# Substitutions in a minibinder against ribosomal protein bL28

The target was large ribosomal subunit protein bL28.

Target sequence: MSRVCEITGKSPMTGNNVSHSQRHTKRRFLPNLQEKSMFSETLNRMVSLRLSTNAMRTIDKFGGFDAFMLNVKNRNTETFSTAAKRLRKLVIKKSSEEN

Starting binder sequence: PSEAEMIRRQIRALRRAKIRIKSELKREFERDVARAGGYASPAAEADIQALLQMVSNIKDSNIEDLEARLQ

Predicted structure:
Amino acid sequence: MSRVCEITGKSPMTGNNVSHSQRHTKRRFLPNLQEKSMFSETLNRMVSLRLSTNAMRTIDKFGGFDAFMLNVKNRNTETFSTAAKRLRKLVIKKSSEEN
Amino acid sequence: PSEAEMIRRQIRALRRAKIRIKSELKREFERDVARAGGYASPAAEADIQALLQMVSNIKDSNIEDLEARLQ
């Protein structure tokens, strides 16, 4: 059971290092993860991924799930989860089968 | 709206908003970090940097591919 952003592969527990002294144990900003349901117009169904807040904002700013998946380069998908990679392949395939 | 019209909307949004998207993501991240006391974890920094790189990489291929599909 992995608690990582399915787009960036980052989790709140990764790289939390306090070197030297522990005198500044202020709460650090960590990736906030939420399961996000999004409608894919290309797939004509709801899809769901666990995303960091930043990933959710990025997808929204691209114009939605399909726009994001179609616009990202293949090399940038190395951090995607298996489910995210599968969904991207489906969106690309369905998009290429239409006019 | 048709699929073609959706793609045109996506392309226009990306062209006009790409610089804005990166600036907004950076500003929002900096706000979140300041609210947490000024420290971002390495994981949070890596998360936002990966996303900013994804935004930066759109220019060369995906917009052109989407435009070609409209032709």
């Amino acid at each position: 059971m992995s608690r990582v952003c399915e787009i960036t592969g980052k989790s709140p527990m990764t790289g939390n290092n306090v070197s030297h002294s522990q005198r500044h144990t202020k709460r650090r900003f960590l990736p906030n993860l939420q399961e996000k349901s999004m409608f894919s117009e290309t797939l004509n169904r709801m899809v769901s991924l666990r995303l960091s807040t930043n990933a959710m904002r990025t997808i929204d700013k691209f114009g939605g799930f399909d726009a994001f998946m179609l616009n990202v380069k293949n090399r940038n998908t190395e951090t995607f989860s298996t489910a995210a990679k599968r969904l991207r392949k489906l969106v690309i395939k369905k998009s290429s089968e239409e006019n | 709206p048709s699929e073609a019209e959706m793609i045109r909307r996506q392309i226009r949004a990306l062209r006009r908003a790409k610089i804005r998207i990166k600036s907004e993501l950076k500003r929002e991240f900096e706000r979140d970090v300041a609210r947490a006391g000024g420290y971002a974890s390495p994981a949070a920094e890596a998360d936002i940097q990966a996303l900013l790189q994804m935004v930066s990489n759109i220019k060369d291929s995906n917009i052109e591919d989407l435009e070609a599909r409209l032709q």

Nothing was measured in the laboratory: all structures and outcomes were computational predictions.

## Trial 1: Asp47Ser

Binder Asp47, in helix 2, hydrogen-bonded to target Thr8, Ser52 and Asn54 and lay against Thr8 and Lys10. With Asp47Ser, the binder was predicted to bind less strongly, and the starting design remained the baseline. Serine kept only the contact with target Lys10, probably being too short to reach the hydrogen-bonding partners.

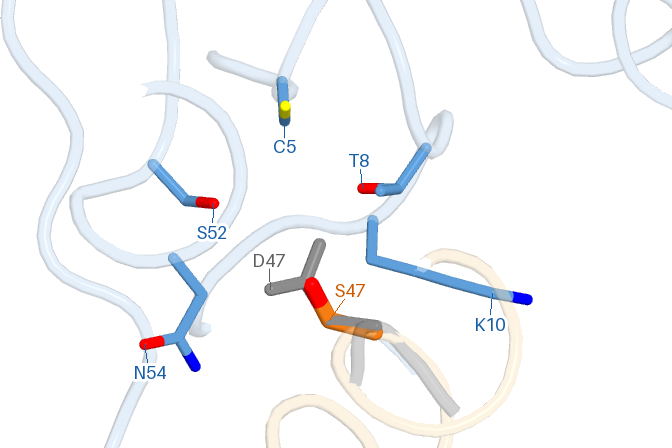
Asp47Ser, with the old side chain in gray, the new one in orange, and target residues including Thr8, Lys10, Ser52 and Asn54 in blue. Each close-up shows one of several predicted models, with close polar atoms joined by dashes; the text follows the consensus of the predictions, so the two can differ.

## Trial 2: Asp32Leu

In helix 1, binder Asp32 formed a salt bridge with target Arg57 and touched target Phe29. When the binder took on Asp32Leu, its predicted engagement was severely impaired. No reliable pose emerged, possibly because leucine cannot pair with the arginine's charge.

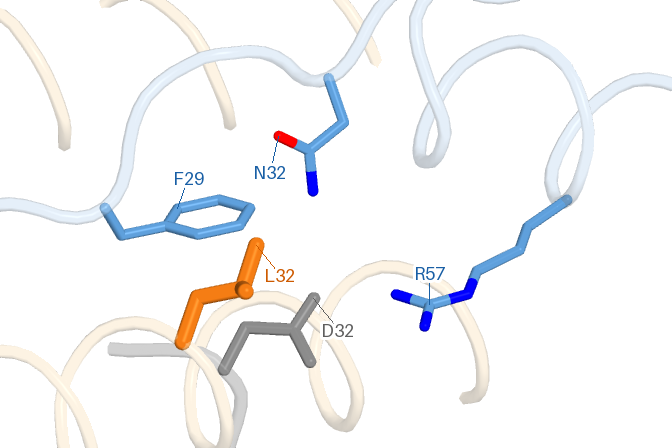
Asp32Leu laid onto the baseline pose, near target Phe29, Asn32 and Arg57.

## Trial 3: Glu28Tyr

Binder Glu28, one helical turn from Asp32, formed salt bridges with target Arg57 and Lys61. Glu28Tyr greatly destabilized the modelled complex. The binder could not be placed with confidence, which suggested that a bulky neutral ring was a poor replacement for a carboxylate between these basic residues.

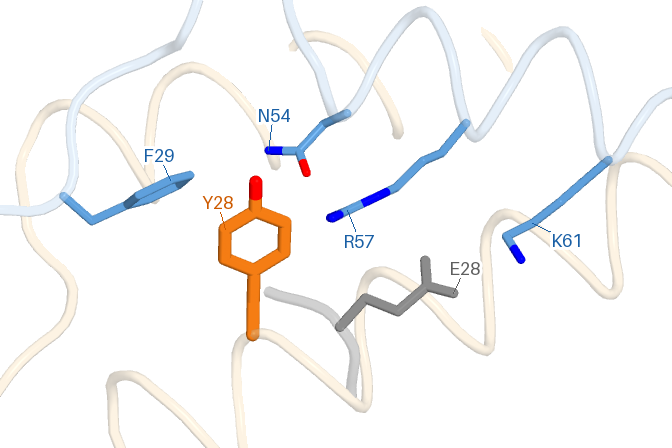
Glu28Tyr laid onto the baseline pose, near target Arg57 and Lys61.

## Trial 4: Phe29Thr/Asp47Lys

The binder's Phe29, in helix 1, rested against the target's own Phe29, while binder Asp47 hydrogen-bonded to target Thr8, Ser52 and Asn54. With Phe29Thr/Asp47Lys, binding was predicted to be far weaker. There was no dependable pose. Losing the aromatic contact, losing the hydrogen bonds or placing a positive charge near target Lys10 could each have contributed.

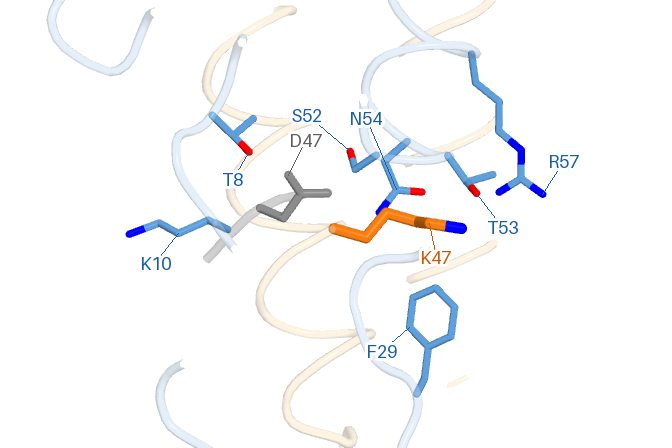
Asp47Lys laid onto the baseline pose, near target Thr8, Lys10, Ser52 and Asn54.

## Trial 5: Glu24Trp

Binder Glu24, in helix 1, formed a salt bridge with target Lys61. Once the binder carried Glu24Trp, its predicted engagement was roughly preserved, and the baseline stayed as it was. Tryptophan lay against target Arg57 and Lys61, although binder Leu25 and Glu28 lost their contacts with that lysine. The new packing may have offset the lost charge pairing.

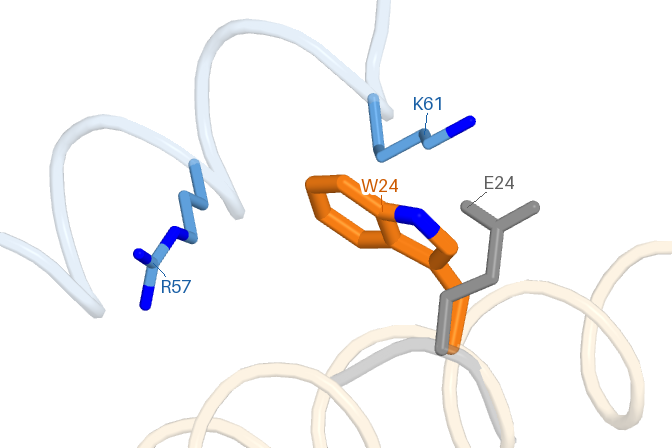
Glu24Trp beside target Arg57 and Lys61.

## Trial 6: Ala46Gln/Met54Ile

In helix 2, binder Ala46 touched target Lys10, and binder Met54 sat among target Ile7, Val72, Asn76 and Phe80. Ala46Gln/Met54Ile left the computed stability of the complex about unchanged and was not carried forward. Glutamine still touched the lysine, while isoleucine met target Phe68 and Asn76. This largely nonpolar patch apparently accepted another hydrophobic shape.

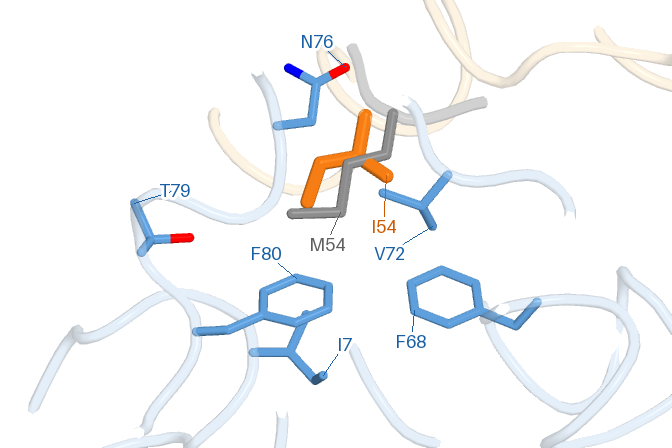
Met54Ile among target Ile7, Phe68, Val72, Asn76 and Phe80.

## Trial 7: Leu51Phe

Binder Leu51, in helix 2, nestled against target Thr8, Asn54, Ala55 and Thr58. The Leu51Phe variant was expected to bind much less strongly. Its placement was uncertain. Since phenylalanine is also hydrophobic, the likely difficulty was fitting a larger, rigid ring into this space.

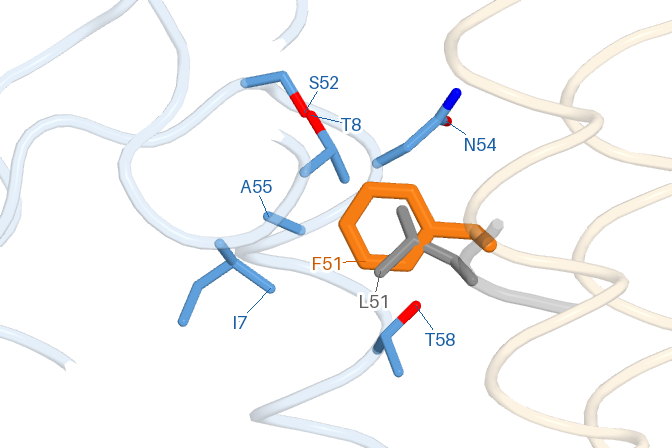
Leu51Phe beside target Thr8, Asn54, Ala55 and Thr58.

## Trial 8: Ile21Arg

Binder Ile21, in helix 1, leaned on target Lys61. When the binder took on Ile21Arg, its modelled engagement was greatly impaired. No trustworthy pose was found, but an added positive charge near target Lys61 and Arg57 would plausibly have been repelled.

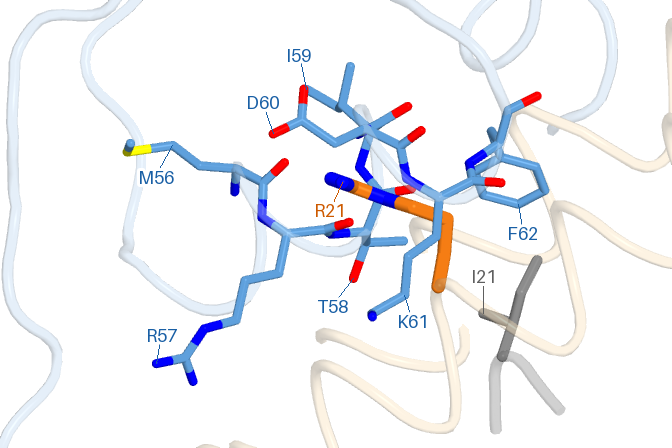
Ile21Arg laid onto the baseline pose, near target Arg57, Lys61 and Phe62.

## Trial 9: Phe29Pro

Binder Phe29 supplied an aromatic contact with target Phe29. Phe29Pro sharply destabilized the predicted complex, leaving the binding mode unresolved. Proline removes the aromatic ring and also lacks the amide hydrogen that sustains a helix, so either lost packing or a distorted helix 1 could have been responsible.

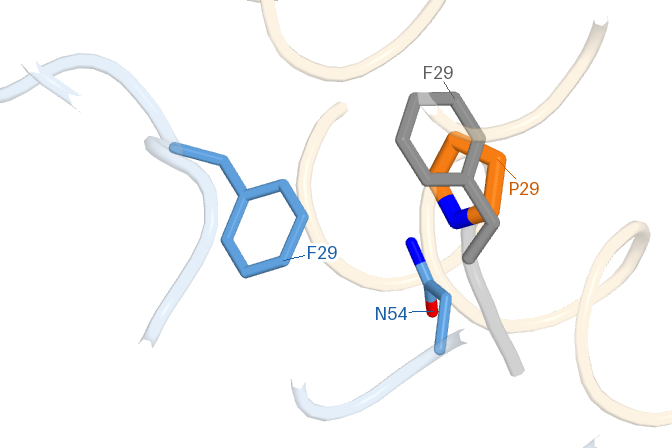
Binder Phe29Pro laid onto the baseline pose, near target Phe29 and Asn54.

## Trial 10: Leu25Ala/Gly37Ala

Binder Leu25, in helix 1, lay across target Arg57, Thr58 and Lys61, whereas Gly37 in the binder's loop only grazed target Lys26. With Leu25Ala/Gly37Ala, predicted binding was far weaker. The binder had no reliable placement. Shortening the leucine may have left a gap, although replacing the flexible glycine could also have strained the loop.

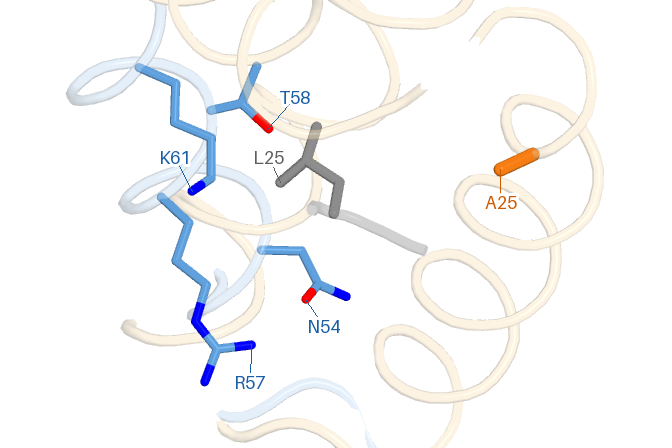
Leu25Ala laid onto the baseline pose, near target Arg57, Thr58 and Lys61.

## Trial 11: Leu25His/Met54Thr

Binder Leu25 and Met54 provided nonpolar contacts around target Thr58 and target Phe80, respectively. On taking up Leu25His/Met54Thr, the binder was predicted to engage much more poorly. No convincing pose remained. More polar side chains probably suited these surfaces less well, but neither substitution could be blamed individually.

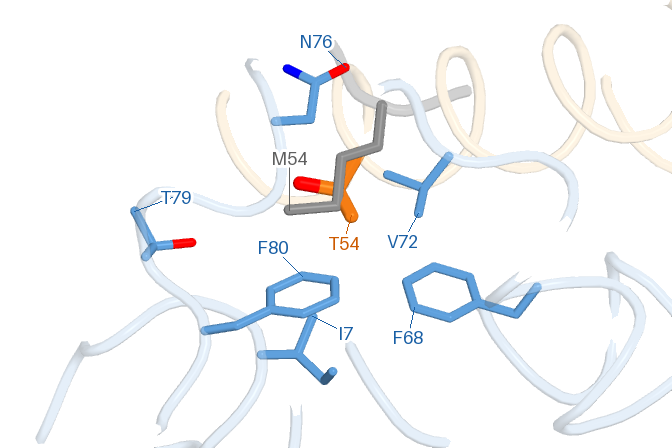
Met54Thr laid onto the baseline pose, near target Ile7, Val72, Asn76 and Phe80.

## Trial 12: Tyr39Glu/Ser56Asp

Tyr39, in the binder's loop, touched and hydrogen-bonded to target His24, and its backbone paired with that of target Phe29. Binder Ser56, in helix 2, had no persistent target contact. Tyr39Glu/Ser56Asp greatly stabilized the modelled complex, and this variant became the baseline.

Glu39 kept the backbone pairing and formed salt bridges with target Lys26 and Arg28, while Asp56 found no steady partner. Elsewhere, binder Asp65 gained a salt bridge with target Lys73, and binder Asp47 and Met54 lost some packing. Charge pairing with the target's basic loop offered a plausible explanation, but Asp56 might have added longer-range attraction, and the substitutions were not tested separately.

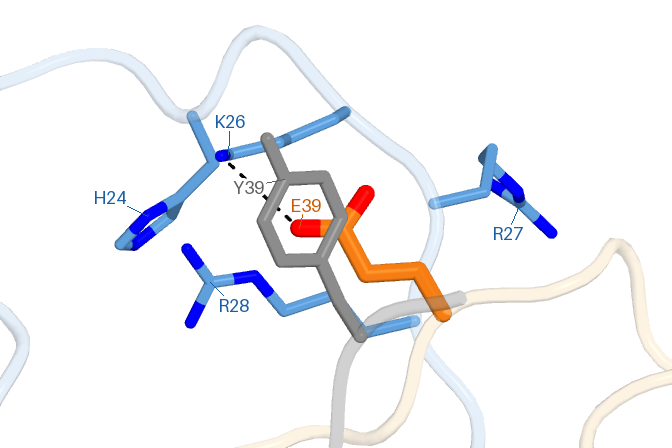
Tyr39Glu beside target His24, Lys26, Arg27 and Arg28.

## Trial 13: Ala43Ser/Ile58Thr

In helix 2 of the new baseline, Ala43 touched target Pro12 and Pro31, and binder Ile58 sat among target Phe62, Phe68, Asn71, Val72 and Asn76. With Ala43Ser/Ile58Thr, the binder was predicted to bind about as strongly, and the pair was not retained. Serine hydrogen-bonded to the backbone of target Ser11, and threonine to that of target Asn71. These bonds may have compensated for reduced packing at both positions and the loss of binder Asp65's salt bridge.

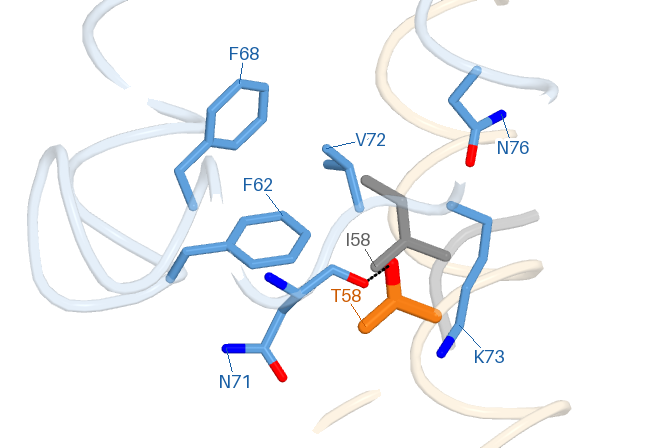
Ile58Thr among target Phe62, Phe68, Asn71, Val72 and Asn76.

## Trial 14: Asp47Glu/Ile58Val

Binder Asp47 still hydrogen-bonded to target Thr8, Ser52 and Asn54, and binder Ile58 covered the patch around target Phe62 and Phe68. When the binder took on Asp47Glu/Ile58Val, its predicted engagement was severely impaired. Glutamate bonded to target Thr8 and Ser52 but not Asn54, and valine reached only target Phe62 and Asn71. Both substitutions conserved chemical character, so side-chain size probably mattered at one or both sites.

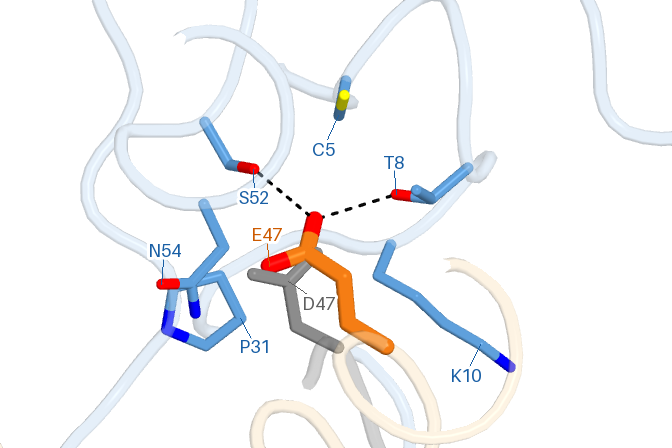
Asp47Glu beside target Thr8, Lys10, Ser52 and Asn54.

## Trial 15: Asp32Val

Binder Asp32 had kept its salt bridge with target Arg57 and its contact with target Phe29. Asp32Val strongly destabilized the computed complex, and no pose could be trusted. As with leucine, loss of the charge was the likely cause, perhaps compounded by valine's low helix propensity.

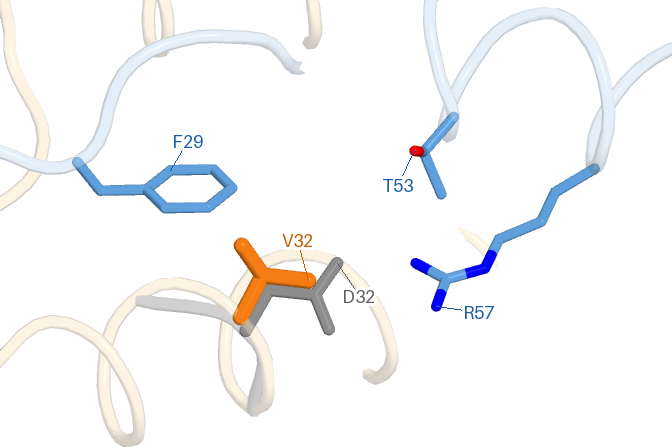
Asp32Val laid onto the baseline pose, near target Phe29, Thr53 and Arg57.

## Trial 16: Lys59His

Binder Lys59, in helix 2, rested on target Phe62. With Lys59His, the binder was predicted to bind more strongly, and the substitution joined the baseline. Histidine touched the same phenylalanine, while binder Val55 lost contact with it, so the contacts alone did not explain the gain. Ring-to-ring packing or the removal of a positive charge facing a basic target may have helped.

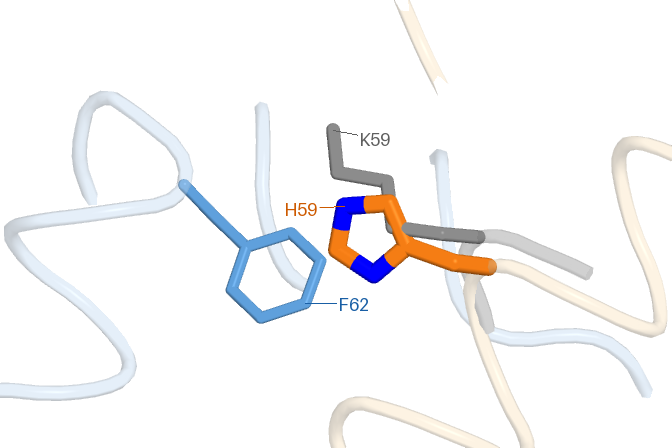
Lys59His beside target Phe62.

## Trial 17: Asp32Thr/Ala50Arg

Binder Asp32 paired with target Arg57, and binder Ala50, in helix 2, lay against target Thr8 and Lys10. Once the binder carried Asp32Thr/Ala50Arg, its modelled engagement was greatly impaired. Its position on the target became uncertain. Threonine could not form the salt bridge, and arginine may have crowded or repelled target Lys10, but these effects could not be separated.

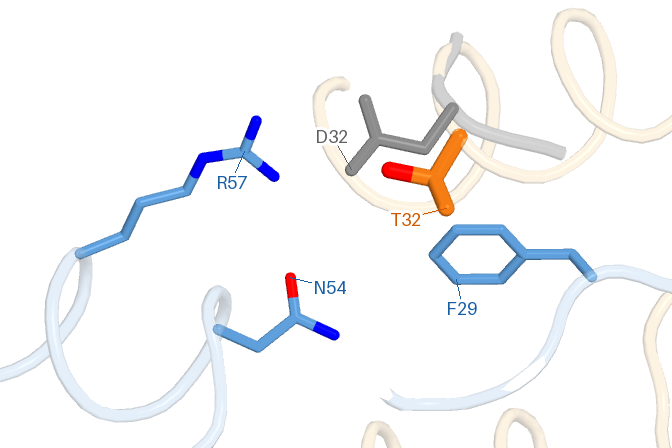
Asp32Thr laid onto the baseline pose, near target Phe29, Asn54 and Arg57.

## The resulting design

The best design carried Tyr39Glu/Ser56Asp/Lys59His. Its interface was modelled with confidence, and it was predicted to bind far more strongly than the starting design.

Final binder sequence: PSEAEMIRRQIRALRRAKIRIKSELKREFERDVARAGGEASPAAEADIQALLQMVDNIHDSNIEDLEARLQ

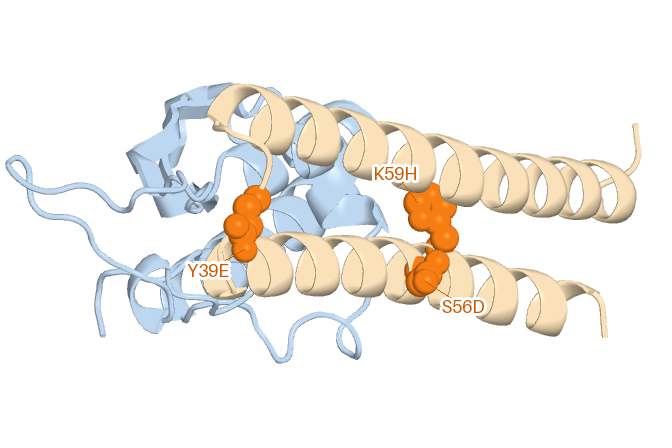
The whole final complex, with the target in pale blue, the binder in pale orange and the side chains that differ from the start as orange spheres.

## What the target asked of a binder

The predictions favored acidic side chains opposite the target's basic residues. In helix 1, binder Glu28 paired with target Arg57 and Lys61, and binder Asp32 with the same arginine. Every variant lacking either acid fared far worse, whereas binder Glu24 could give way to tryptophan. Binder Glu39, facing target Lys26, was favored in combination with Asp56.

Around these charges, the predictions favored well-fitted nonpolar residues on the binder: Ile21 and Leu25 against target Lys61, an aromatic ring at position 29 against target Phe29, and leucine rather than phenylalanine at 51. Binder position 47 was best served by aspartate, which hydrogen-bonded to target Ser52 and Asn54. Farther along helix 2, paired substitutions suggested that position 54 accepted methionine or isoleucine and position 58 isoleucine or threonine, while histidine on its own was preferred to lysine at 59.

The predictions argued against arginine at binder position 21, proline at 29, neutral residues at 28 or 32 and extra bulk at 51. Less certainly, because the evidence came from paired substitutions, they also disfavored a small or polar residue at 25 and a positive charge at 47 or 50.